# Fitting a Minibinder to an Acidic, Partly Oily Surface

How does a small protein grip a surface where exposed leucine and valine side chains lie among carboxylates? Oily groups gain from being covered, while charged groups give up water reluctantly unless offered a polar partner. That is the problem posed by our target, a carrier domain-containing protein from Actinomycetes.

Here is the target sequence, possibly one domain of the full protein: MSDTATIDPVLREQVVETICDLLPRVLKREVAGASESTTLMDDLGMSSTTGLELVLELEDRLEREISVEDLGRDNFETVGTLADYVAGNLLPEDE

We begin with this 63-residue minibinder: SMSPKLIRYLKPLAHYERLLKEGMDEKKLKPEEIEELKEIIEMLKKYIAEQIEKDKEEEAKKQ

The predicted pose of the binder on its target:
Amino acid sequence: MSDTATIDPVLREQVVETICDLLPRVLKREVAGASESTTLMDDLGMSSTTGLELVLELEDRLEREISVEDLGRDNFETVGTLADYVAGNLLPEDE
Amino acid sequence: SMSPKLIRYLKPLAHYERLLKEGMDEKKLKPEEIEELKEIIEMLKKYIAEQIEKDKEEEAKKQ
């Protein structure tokens, strides 16, 4: 069974909302109707640099460090998959 | 010592520089993946340079 990799659903929803709020700023254009199902690379054309920029902005908004060690192209498929990565890869505080 | 935000950029920079070097040495990266890593590294270096300027400005206020 694979339910040992649990993500806090409250945190995940917070991350989804924050991503959607940041998308127009990071992409420097309007993003209509963003949701967790929005495809970042296909629909929005997000580049790798813009994707990392989004993660760095998320760190600022959440006031938590996010590990990039396992961050890959698959994590940027949708807003939801990115939110899963972020919620599961927060680094310990007090570093 | 460095500001926390400057340190936060240095960790990803070291990560992506390592990935680029290892990926090129082992021939495991496509050309577009190599260009993506180089762009990320340049972006992080730019942010570091900007943060250094912000740190200098903040230090000047104390004088």

Every structure and binding outcome here is a computer prediction rather than a measurement. Each variant is built on the best design so far, the baseline, and compared with it. Swaps are always in the binder, and I label the target's residues as such.

## The contact faces of the two helices

With Lys5→Tyr + Ile40→Asn, predicted affinity decreases sharply. In the baseline, Lys5 on helix 1 forms a salt bridge with target Asp60, and Ile40 on helix 2 rests against target Thr49. The variant cannot be placed reliably, so losing either the charge or the oily contact could be responsible.

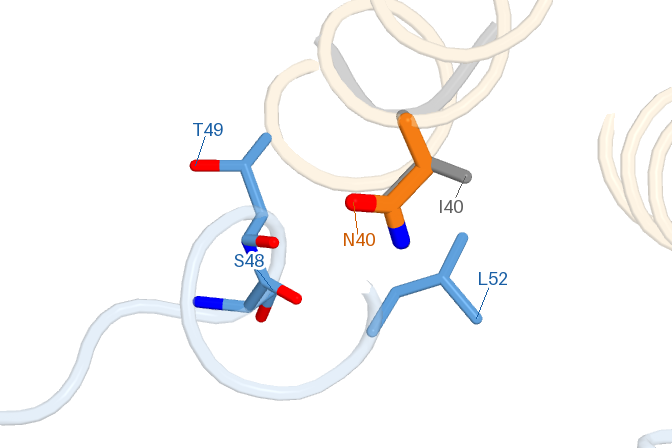
Ile40→Asn is overlaid on the baseline pose, with the old side chain gray, the new one orange, and target Ser48, Thr49 and Leu52 blue. These views use one predicted model apiece and draw its polar contacts as dashes; the text counts only contacts that most of the models share.

Arg8→Lys + Tyr16→Ser + Tyr47→Trp is expected to be a far weaker binder. Arg8 normally pairs with target Asp60, Tyr16 covers target Leu52 and Val68, and Tyr47 hydrogen-bonds to target Glu53. No dependable complex emerges, but serine is probably too small to cover that hydrophobic patch.

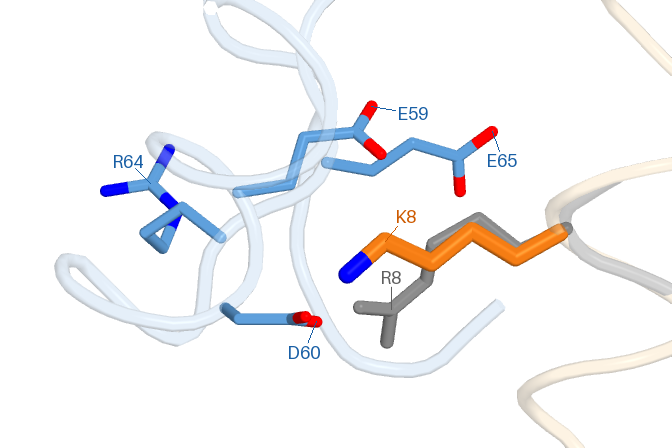
Arg8→Lys is overlaid near target Glu59, Asp60 and Glu65.

Tyr9→Met + Lys11→Leu + Glu36→Asp underperforms badly in silico. The baseline sets Tyr9 against target Leu56 and Lys11 against target Glu65, while Glu36 hydrogen-bonds to target Ser48 and pairs with target Arg73. The new arrangement is uncertain, though a shorter acid may struggle to reach those partners.

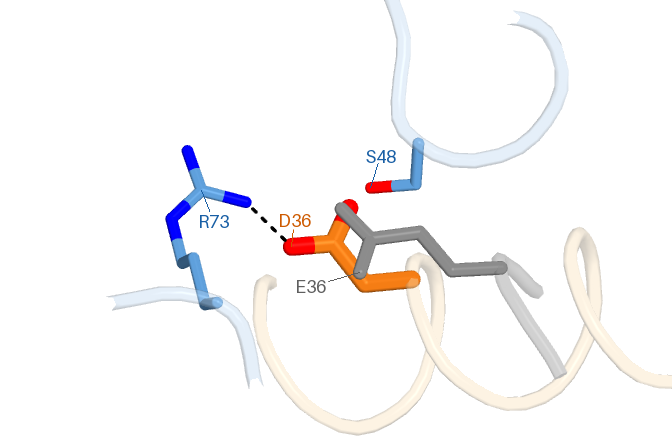
Glu36→Asp appears with target Ser48 and Arg73.

For Glu36→Ser + Tyr47→Phe, the modelled interaction gets much weaker. Serine lacks the charge that meets target Arg73, and phenylalanine lacks the hydroxyl that meets target Glu53. Either could matter, and the model offers no trustworthy geometry.

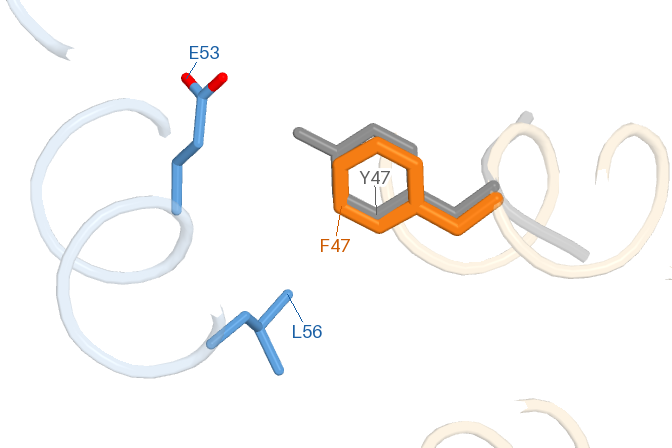
Tyr47→Phe is overlaid beside target Glu53 and Leu56.

His15→Trp + Tyr47→Arg + Ala60→Lys leaves predicted affinity about the same. Tryptophan still lies against target Val68 and Glu69 but loses histidine's hydrogen bonds to them. Arginine keeps contact with target Leu56 and trades the hydrogen bond to target Glu53 for a salt bridge with target Glu57. Binder position 60 has no steady partner either way, and Met43 exchanges target Thr49 for Leu56. Gains may offset losses, and the starting design remains our baseline.

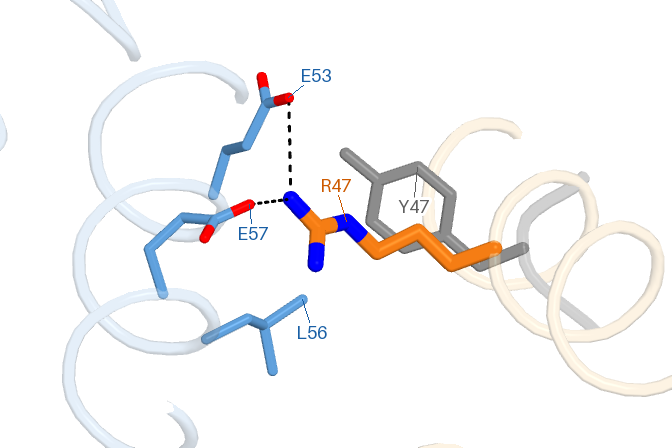
Tyr47→Arg is shown with target Glu53, Leu56 and Glu57.

## The edge of helix 2

Glu39→Asp + Ile48→Val is predicted to bind more tightly. Either acid at position 39 only grazes target Thr49, and binder position 48 has no lasting target contact before or after. Both side chains shrink by one carbon, but the contacts do not explain the gain. Both swaps enter the baseline.

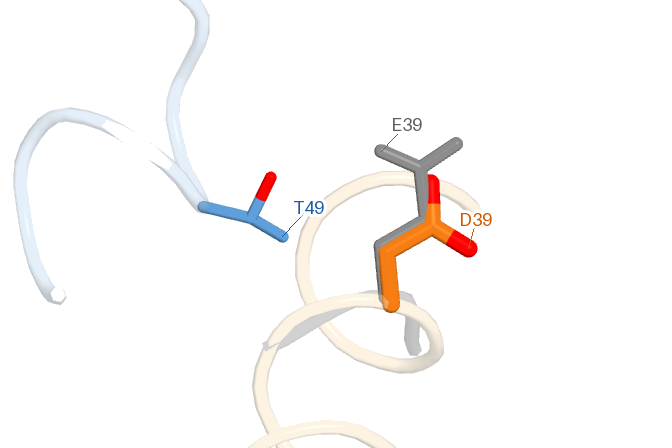
Glu39→Asp sits near target Thr49.

## The hydrophobic middle and its neighbors

With Tyr16→Glu + Arg18→Ser, the modelled interaction gets far weaker. In this baseline, Tyr16 lies on target Leu52 and Arg18 pairs with target Glu69. The variant's placement is unresolved, but adding an acid while removing a positive charge plausibly suits this acidic surface poorly.

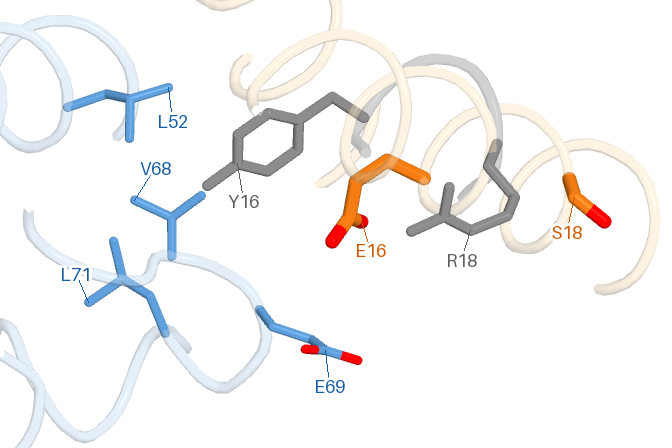
Tyr16→Glu + Arg18→Ser appears with target Leu52, Val68 and Glu69.

Predicted affinity decreases steeply for Arg8→Trp + Tyr16→Trp + Leu44→Lys. Tryptophan cannot reproduce Arg8's salt bridges to target Glu59 and Asp60. The other swaps bring bulk and charge to positions that cover target Leu52. These remain suspects, since no convincing complex forms.

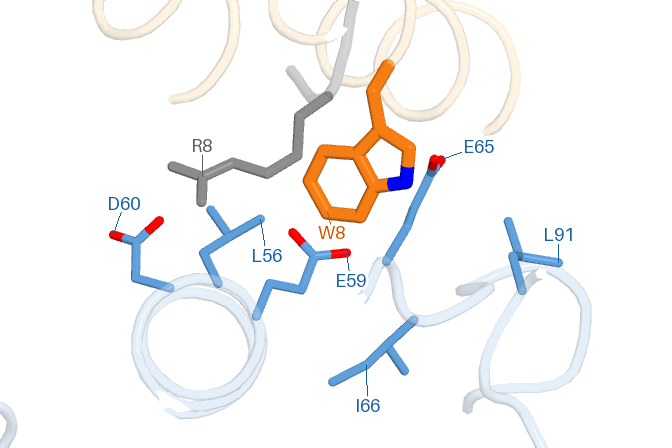
Arg8→Trp is overlaid near target Glu59, Asp60, Glu65 and Ile66.

Tyr16→Phe + Ile40→Leu + Met43→Ala is predicted to bind much more weakly. Together, the original residues cover target Ser48, Thr49 and Leu52. All the replacements are hydrophobic, yet the model finds no reliable fit, which suggests that oiliness alone is insufficient.

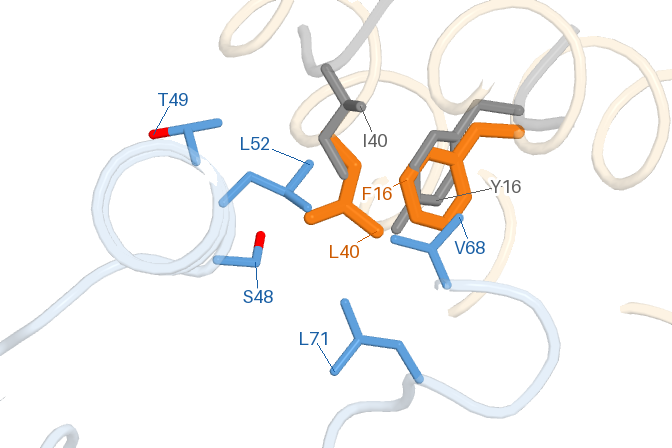
Tyr16→Phe + Ile40→Leu is shown with target Ser48, Thr49, Leu52 and Val68.

Asp39→Asn + Leu44→Trp strongly underperforms in silico. Asp39 merely brushes target Thr49, whereas Leu44 sits against target Leu52. A large indole might crowd that contact, although the new geometry is uncertain and the lost charge could also contribute.

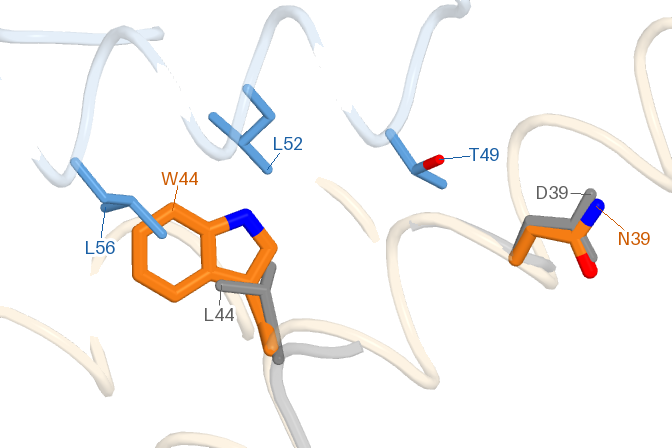
Asp39→Asn + Leu44→Trp is overlaid near target Thr49, Leu52 and Leu56.

## The charged rim

Arg18→His + Glu36→His is expected to be a much weaker binder. The original residues form salt bridges with target Glu69 and Arg73, respectively. Histidine, mostly uncharged at neutral pH, probably replaces neither well, and no clear binding mode appears.

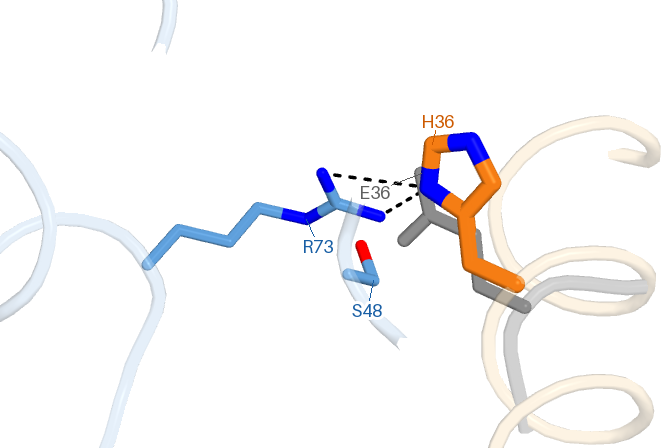
Glu36→His appears beside target Ser48 and Arg73.

With Arg8→His + Glu36→Trp + Asp39→Lys, predicted affinity decreases greatly. This removes the charged partners of target Glu59, Asp60 and Arg73, and reverses a charge near target Thr49. The binder's position becomes uncertain, and we cannot separate those effects.

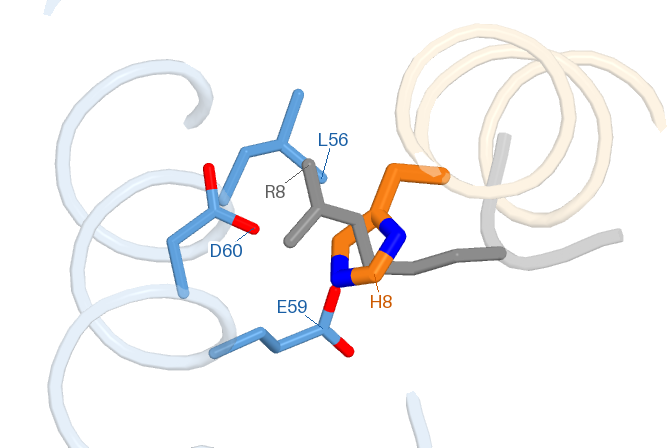
Arg8→His is shown with target Leu56, Glu59 and Asp60.

Arg18→Ser + Glu36→Ile is predicted to bind far more weakly. Here the binder adopts a different pose. Ser18 hydrogen-bonds to target Glu69 in place of the salt bridge, while Ile36 has no steady partner, giving up target Ser48 and Arg73. The original polar contacts may therefore help set the orientation.

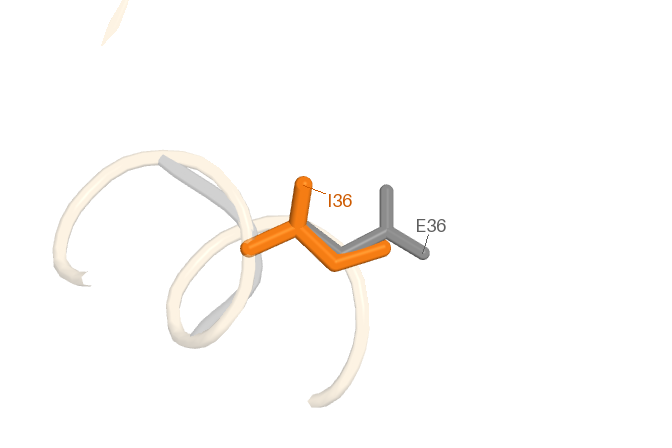
Glu36→Ile is shown with the old binder laid onto the new pose and no target residue close enough to draw.

The modelled interaction also gets much weaker with Lys11→Leu + Glu36→Leu. Leucines cannot supply the salt bridges to target Glu65 and Arg73 or the hydrogen bond to target Ser48, and no firm placement results. Every Glu36 replacement has fared poorly, though always alongside other swaps.

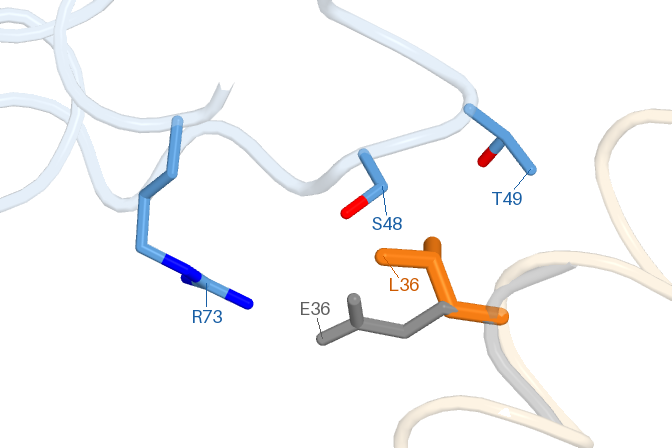
Glu36→Leu is overlaid near target Ser48, Thr49 and Arg73.

## Helix 1 and the loop around target Val68

His15→Met + Tyr16→Arg + Ile40→Asn underperforms by a wide margin in silico. Methionine cannot reproduce His15's hydrogen bonds to target Glu69 and the backbone of target Val68. Tryptophan also lost those bonds in a variant that held level, so polar groups at positions 16 and 40 seem likelier causes. There is no dependable structure to check this against.

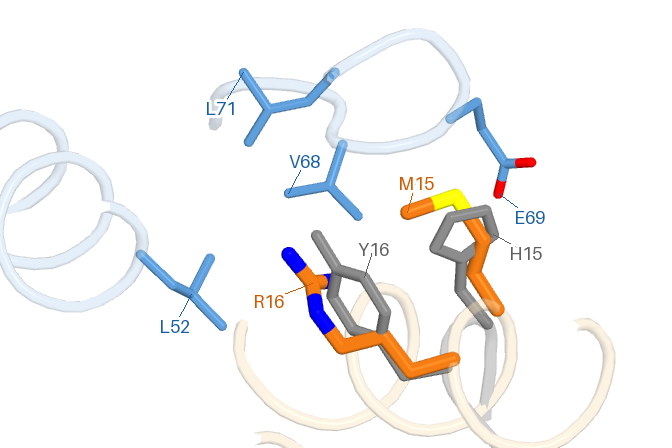
His15→Met + Tyr16→Arg is overlaid near target Leu52, Val68 and Glu69.

With Met2→Pro + Pro12→Ile + Leu19→Ile, predicted affinity increases greatly. Position 2, in a loop, and position 19, on helix 1, have no steady target contact before or after. Pro12 skims target Val68, and Ile12 lightly touches target Leu56 as well.

The neighboring contacts also rearrange. Lys5 takes over the salt bridge to target Asp60 from Arg8. Arg8 shifts its packing from target Glu59 to Glu65 and gains a hydrogen bond to the backbone of target Ile66, while Lys11 loses its bridge to target Glu65. Proline lacks the backbone NH that a helix uses for hydrogen bonding, so replacing Pro12 may let helix 1 settle better, although no variant isolates that swap. All three are kept.

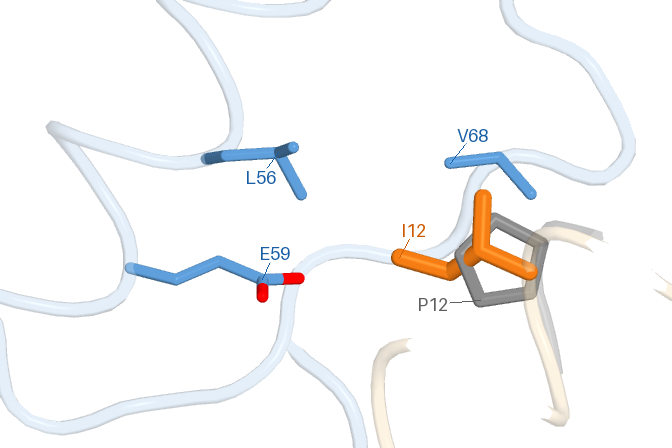
Pro12→Ile appears with target Leu56, Glu59 and Val68.

## The whole interface

The best design overall carries Met2→Pro + Pro12→Ile + Leu19→Ile + Glu39→Asp + Ile48→Val. Its interface is confidently modelled, and it is predicted to bind far more tightly than the start.

Its sequence is: SPSPKLIRYLKILAHYERILKEGMDEKKLKPEEIEELKDIIEMLKKYVAEQIEKDKEEEAKKQ

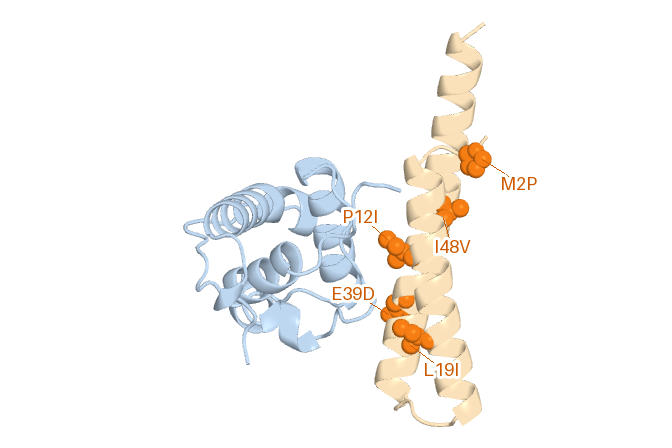
The final complex shows the target in pale blue and the binder in pale orange, with side chains that differ from the start as orange spheres.

So what does this target want? The predictions favor a closely fitted hydrophobic middle: Tyr16, Met43 and Leu44 around target Leu52, Tyr9 and Tyr47 on target Leu56, and Ile40 against target Ser48 and Thr49.

Around that middle, they favor positive side chains at binder positions 5 and 8, facing target Asp60 and Glu59. Hydrogen bonds complete the rim, from Arg8 and His15 to the target's loop backbone, Glu36 to target Ser48, and Tyr47 to target Glu53. Positions 15 and 47 show some latitude, accepting tryptophan and arginine in one combination.

The predictions disfavor variants that shrink, enlarge or add polarity to the residues around target Leu52, or that replace Glu36, though all this evidence comes from combined swaps. They favor keeping the main contact residues and adjusting their surroundings, plausibly including a helix 1 free of its central proline.